# Fitting a minibinder to the Helicobacter ATP synthase epsilon chain

The binder covers a patch of strands and adjoining loops on the epsilon chain of Helicobacter ATP synthase, where aromatic and aliphatic side chains lie among polar and charged ones. It is an 88-residue helical minibinder that meets this surface with helices 1, 4 and 5.

Target sequence: MEEMKVNITTPEGTIFDQEATSVTLPGIDGEFGVQYNHCDLVTLLKGGVIEIIKNDGAVELVAIDWGYAKVNAHSVDILAHGASALCGDVAQNLAKAKELLQKASMDNIGIASALYKLDKSANKA

Starting design: MSIQELFRKFFKILAEESPELKELLDELLEKYDDDVDSDKIIDELVEKAKKEFPNISEEDLKYMYKFIVIFYKKFGPEHFVKFLKKLQ

Predicted structure:
Amino acid sequence: MEEMKVNITTPEGTIFDQEATSVTLPGIDGEFGVQYNHCDLVTLLKGGVIEIIKNDGAVELVAIDWGYAKVNAHSVDILAHGASALCGDVAQNLAKAKELLQKASMDNIGIASALYKLDKSANKA
Amino acid sequence: MSIQELFRKFFKILAEESPELKELLDELLEKYDDDVDSDKIIDELVEKAKKEFPNISEEDLKYMYKFIVIFYKKFGPEHFVKFLKKLQ
Repeated sequence: MEEMKVNITTPEGTIFDQEATSVTLPGIDGEFGVQYNHCDLVTLLKGGVIEIIKNDGAVELVAIDWGYAKVNAHSVDILAHGASALCGDVAQNLAKAKELLQKASMDNIGIASALYKLDKSANKA
Repeated sequence: MSIQELFRKFFKILAEESPELKELLDELLEKYDDDVDSDKIIDELVEKAKKEFPNISEEDLKYMYKFIVIFYKKFGPEHFVKFLKKLQ
């Protein structure tokens, strides 16, 4: 089974801590995808959306304002300054995610892309 | 000023300009698993940092120190150097 552990934490607590098959990260140098057995890397994350495809195929989105990511073959470990997961009360968490992204230091194209992903995911619910 | 720029300036001062804050941070990192002791050290760090950064709220300073402690626990000190280099 090709699974990796994904952990997303803020100073307020853990936002996500589950296994996943794929994660897309908003890296400072561009968006990139991570799967099991990815080479080692570390990077800053800019404001954007972390897209997580869980082992059952379900998709989860976490908005962040910025952070630091460490990737190795078996794990993705993320410490974000602020984060909002799109789960539970979707309408409330969508509003929090949008506020977070607008306060992040992002260009207009990056903000529009992140908002599109959030709106599309919320409408599937 | 963005929070990323604020962290960069904060870390620069810690590394280069305030031996007292660096010493207290090192003590915090040794005692983080003891919640009572770490809270007391964080409060002392906030008090001293207010003198260096009077325009930053106590809440924001406390958040910044919590970020540093969690960073050290998740990634270790070698990654902290890498993190600082990436911030410029």

All structures and outcomes here are computer predictions, untested by experiment. Each mutant is built from and compared with the working design, the best one so far. Mutations always refer to the binder.

## Helices 4 and 5 against the target's strands

The first mutant combines Q4R, H79D and K86M, and it outperforms the starting design in silico. Binder Asp79 keeps the histidine's hydrogen bond to target Tyr68 and adds a salt bridge to target Lys70. Met86 touches the target's Val42, Thr43 and Leu44 as the lysine did, and also reaches Tyr68. Arg4, like the glutamine, rests on target Trp66. Pairing charges and placing an uncharged chain on a greasy patch both plausibly help, though their effects cannot be separated. All three mutations enter the working design.

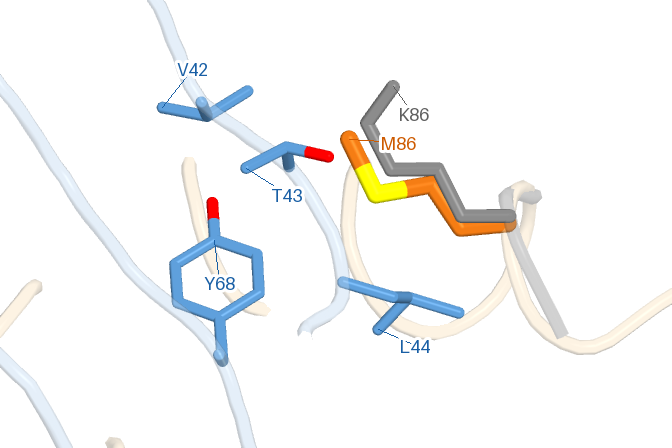
K86M beside target Val42, Thr43, Leu44 and Tyr68, with the old side chain in gray, the new one in orange and target residues in blue. Only one of the repeated predictions is pictured each time, with dashes for its possible hydrogen bonds; a bond that most other predictions lack is treated as absent in the text.

F71Y underperforms the working design in silico. The ring still lies against the target's Tyr68 and Leu79, and its new hydroxyl hydrogen-bonds to Tyr68. However, binder Asp79 loses its own bond to that residue, so the mutant seems to trade one bond for another while putting a polar group in a hydrophobic contact. Phe71 stays.

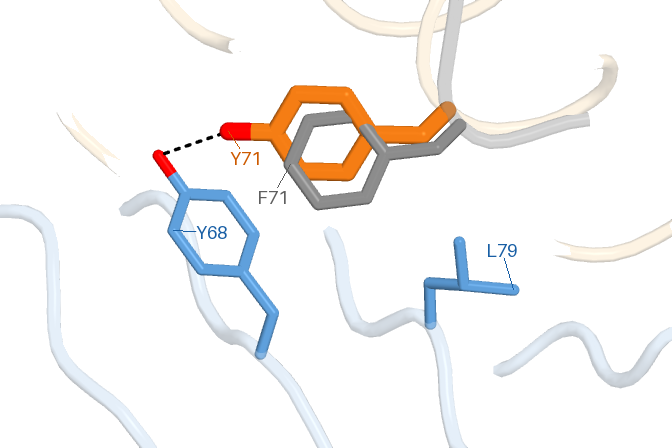
F71Y with target Tyr68 and Leu79.

Together, F7E, Y63F and L87D also underperform. Glu7 hydrogen-bonds to target His81 but gives up the phenylalanine's packing on Trp66 and His81. Phe63 loses the tyrosine's bond to the His81 backbone and its contact with target Glu12. Asp87 bonds to target Tyr68, while binder Asp79 again stops doing so. The new polar contacts apparently fail to repay these losses, and the set is dropped.

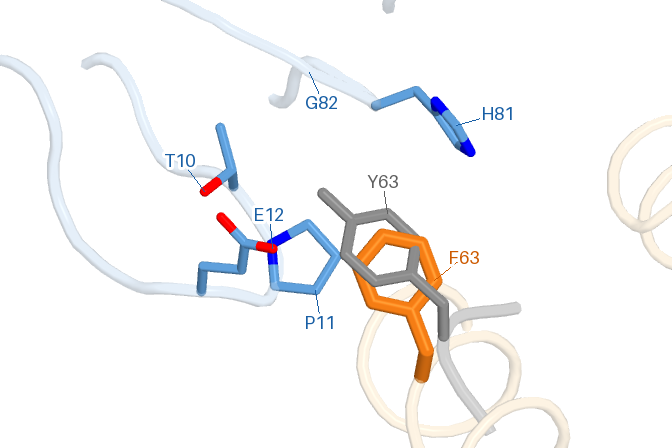
Y63F among target Pro11, Glu12, His81 and Gly82.

I70T leaves the computed result essentially unchanged. The smaller threonine keeps the isoleucine's contact with target Leu79 and lets go of Pro11, suggesting that this particular contact matters little. The working design retains Ile70.

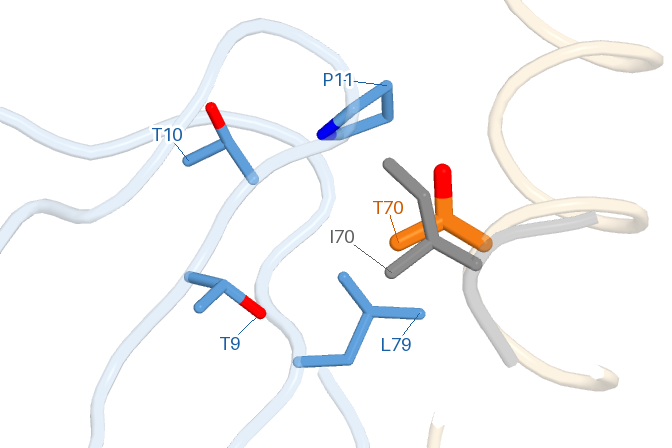
I70T near target Thr9, Thr10, Pro11 and Leu79.

## Helix 1 and the body of the binder

With I3P and A49S, the mutant outperforms the working design in silico. Ile3 lay on the target's Trp66 and His81, whereas Pro3 meets Lys103 on a target helix, and binder Phe7 also leaves His81. Ser49, in helix 3, has no lasting contact with the target, nor did the alanine. Proline is often comfortable at the start of a helix and may help settle this one, but either mutation could be responsible. Both are carried forward.

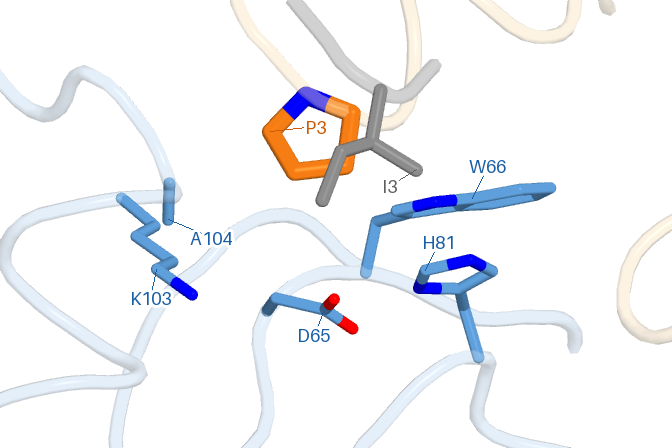
I3P with target Asp65, Trp66, His81, Lys103 and Ala104.

L61I outperforms that design in turn and is adopted. Neither leucine nor isoleucine at this helix 4 position holds a contact with the target, so the interface offers no explanation. A change in the binder's own packing is one possibility.

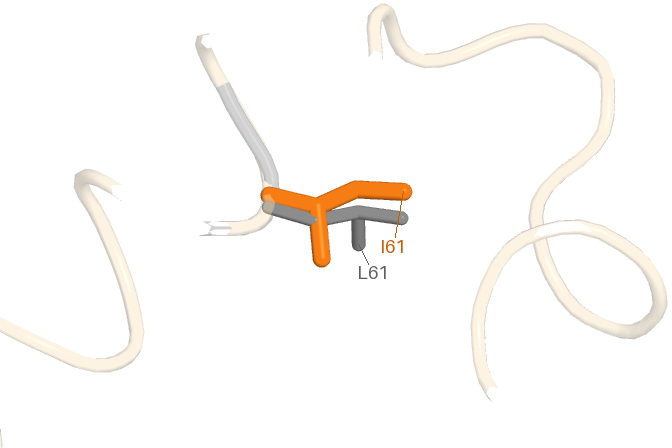
L61I, with no target residue near enough to draw.

A mutant carrying F7L, F71Y and K82R underperforms by a wide margin and is discarded. Leu7 still touches target Trp66, and Arg82 settles against target Val42, which the lysine only grazed. Tyr71 repeats its earlier pattern, bonding to target Tyr68 as binder Asp79 lets go. In helix 1, Pro3 moves from target Lys103 to Trp66, and Arg4 loses Trp66. F71Y probably contributes, but the larger drop suggests that it is not acting alone.

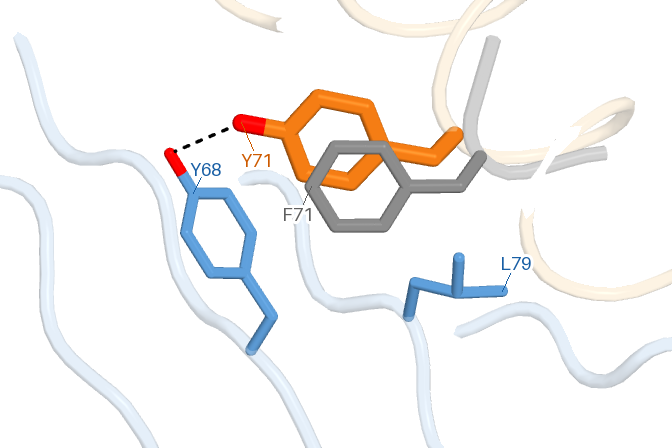
F71Y in the triple mutant, with target Tyr68 and Leu79.

R4P alone underperforms badly in silico. Proline touches target Trp66 as the arginine did, but neighboring Pro3 loses target Lys103. A second consecutive proline may distort the start of helix 1, so Arg4 remains.

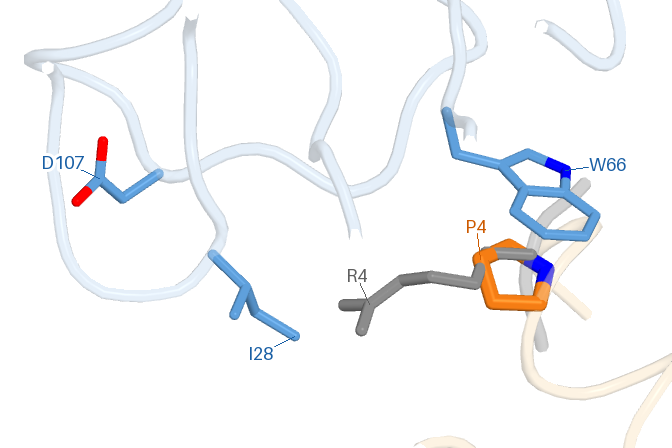
R4P near target Ile28, Trp66 and Asp107.

## Helix 4, from the loops to the strands

Y63M underperforms the working design. Methionine preserves the tyrosine's contacts with the target's Pro11 and Glu12, but loses both the packing on His81 and the hydrogen bond to its backbone.

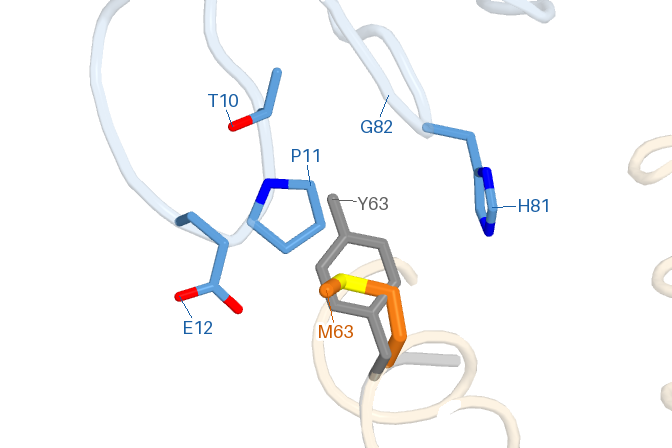
Y63M facing target Pro11, Glu12 and His81.

Y63F, now on its own, underperforms heavily in silico. The ring stays on the target's Pro11 and His81, but the backbone bond and the Glu12 contact disappear, and binder Pro3 slips off target Lys103. Both replacements lack the hydroxyl, which points to its hydrogen bond as an anchor, although the contacts do not settle why phenylalanine fares worse than methionine. Tyr63 is kept.

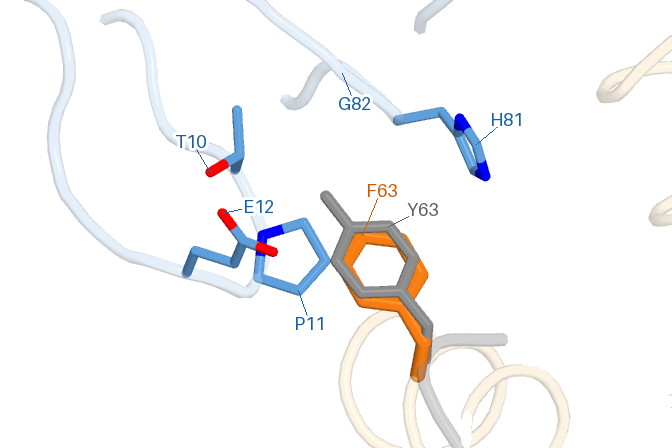
Y63F facing target Pro11, Glu12 and His81.

The F75Q mutant underperforms and is set aside. Phe75 spans the target's Tyr68, Lys70, Asp77 and Leu79, while glutamine reaches only Tyr68 and Leu79. Binder Lys74 and Asp79 also lose their hydrogen bonds to target Asn7 and Tyr68, respectively, despite new contacts elsewhere with target Thr9 and Asp65. The broad ring likely both covers the strands and positions its polar neighbors.

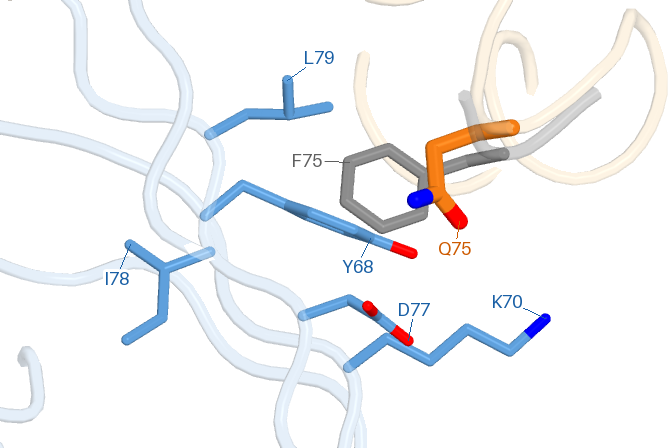
F75Q over target Tyr68, Lys70, Asp77 and Leu79.

Combining S2Y, I70L and F71L gives a mutant that underperforms in silico. Position 2 shifts from target Asp107 to Ser105. Leu70 keeps target Leu79 but loses Pro11, and Leu71 retains the phenylalanine's partners, target Tyr68 and Leu79. Binder Met86 no longer reaches Tyr68. Since I70T lost Pro11 without evident cost, that loss is an unlikely explanation, and a looser fit around Tyr68 is more plausible. None of the three is kept.

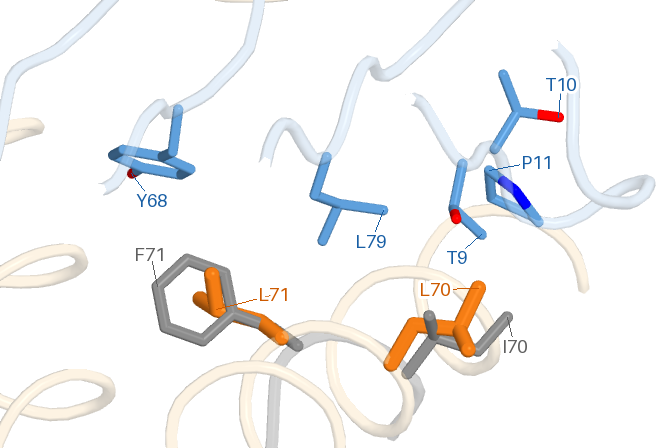
I70L and F71L with target Pro11, Tyr68 and Leu79.

## Around the target's Trp66 and Tyr68

D79W underperforms the working design. Tryptophan lies against target Val42, giving up the aspartate's hydrogen bond to Tyr68 and salt bridge to Lys70. The interface rearranges: binder Phe67 gains target Tyr68 and Ala80, while binder Phe83 loses target Leu44 and Trp66. This site appears to suit a compact polar partner better than a bulky ring, and Asp79 stays.

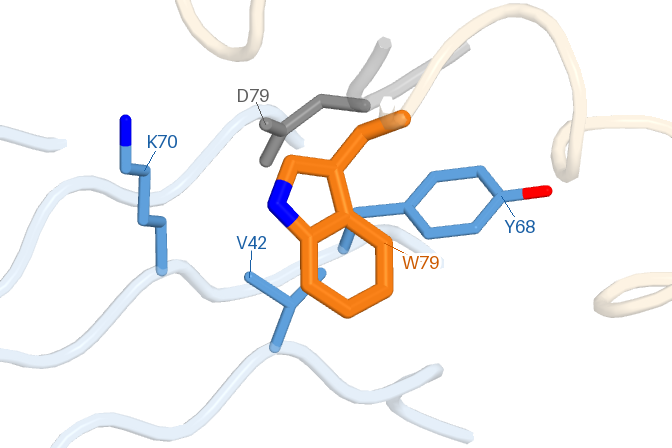
D79W near target Val42, Tyr68 and Lys70.

E5K, F67L and L87N together underperform by a large margin. Lys5 removes a like-charge pairing with target Asp107 but finds no steady partner. Leu67 touches the same target residues as the phenylalanine: Pro11, Trp66, Leu79 and His81. Asn87 only brushes target Leu44, where the leucine brushed Leu44 and Trp66, and binder Pro3 moves from target Lys103 to His81. These modest changes do not readily explain the drop, though leucine may fill the site less well. The mutant is dropped.

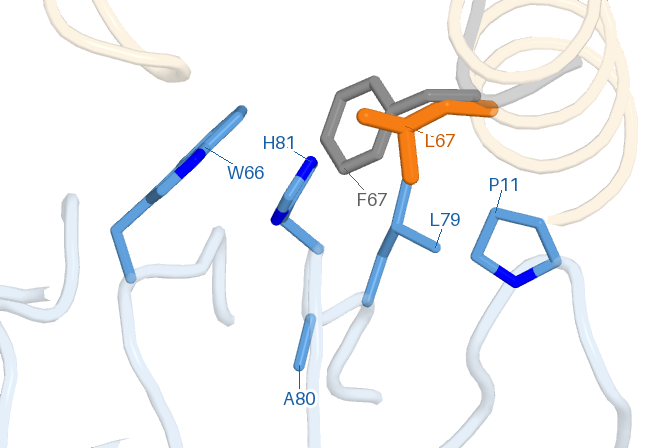
F67L amid target Pro11, Trp66, Leu79 and His81.

Pairing R4F with F67Q also underperforms severely in silico, so neither is adopted. Phe4 leaves target Trp66 for Ile28, Leu44 and Lys46, and Gln67 keeps only Trp66 of its former partners. The binder's modelled position shifts, breaking the links from its Pro3 to target Lys103, Asp79 to Tyr68 and Phe83 to Trp66. A polar side chain in the hydrophobic center is a likely cause, but Phe4 may share the responsibility.

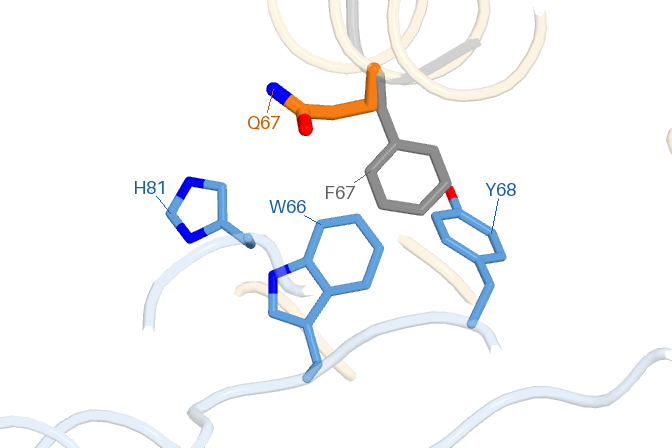
F67Q with target Trp66, Tyr68 and His81, the old binder overlaid on the new pose.

On its own, F83Y underperforms. Tyrosine gains contact with target Val42 and a backbone hydrogen bond with Tyr68, but leaves Leu44 and Trp66. Binder Phe75 also loses target Asp77 and Leu79. Satisfying the hydroxyl seems to draw the ring out of its hydrophobic seat, and Phe83 is retained.

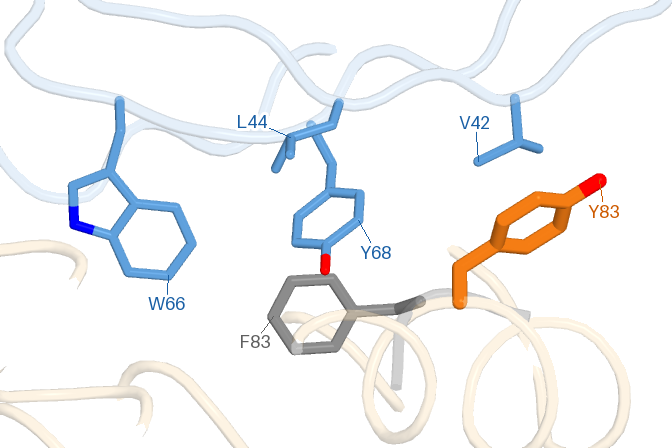
F83Y among target Val42, Leu44, Trp66 and Tyr68.

The mutant with R4K, F67M and K74L strongly underperforms in silico and is not kept. Lys4 stays on target Trp66, and Met67 keeps the phenylalanine's partners. Leu74 touches only target Thr9, forfeiting the lysine's hydrogen bond to Asn7 and its contacts with Asp77 and Ile78. Binder Pro3 again loses target Lys103. Both the lost polar contact and the missing ring could matter.

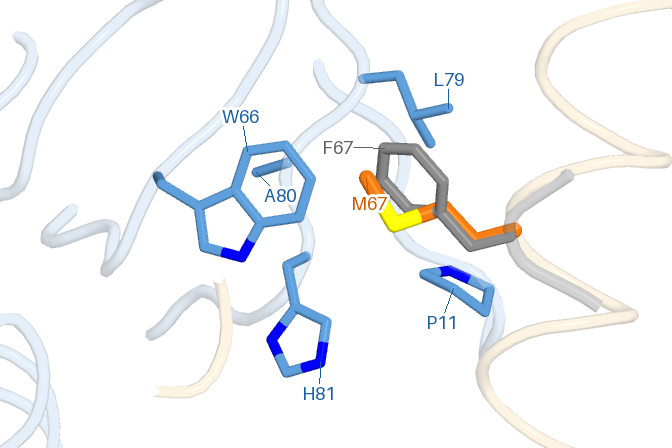
F67M amid target Pro11, Trp66, Leu79 and His81.

## What the target wants from a binder

The best design overall carries I3P, Q4R, A49S, L61I, H79D and K86M. It far outperforms the starting design in silico, and its interface is predicted with confidence.

Final design: MSPRELFRKFFKILAEESPELKELLDELLEKYDDDVDSDKIIDELVEKSKKEFPNISEEDIKYMYKFIVIFYKKFGPEDFVKFLKMLQ

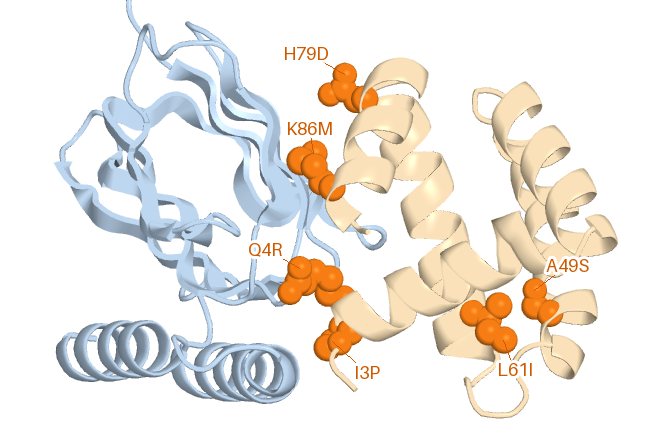
The final complex, with the target in pale blue, the binder in pale orange and side chains that differ from the start as orange spheres.

The predictions favor an aromatic center, with binder Phe67, Phe71, Phe75 and Phe83 covering the target's Leu44, Trp66, Tyr68 and Leu79. Single mutations support the last three. Phe67 was only replaced alongside other residues, though each such mutant fared far worse.

Around that center, they favor well-placed polar groups: binder Tyr63 bonding to the target's His81 backbone, Asp79 pairing with target Tyr68 and Lys70, and, less certainly, Lys74 reaching target Asn7. Binder Met86 on the target's Val42 to Leu44 stretch, Pro3 by target Lys103 and Arg4 on target Trp66 all belong to successful combinations. Binder position 70 tolerates threonine, and Ile61 helps without touching the target.

The predictions argue against adding hydroxyls at binder positions 71 or 83, removing the one at 63, putting glutamine at 75 or tryptophan at 79, and placing a second proline at 4. On this surface, a new hydrogen bond is not expected to strengthen binding when it displaces an existing bond or unseats a well-packed ring.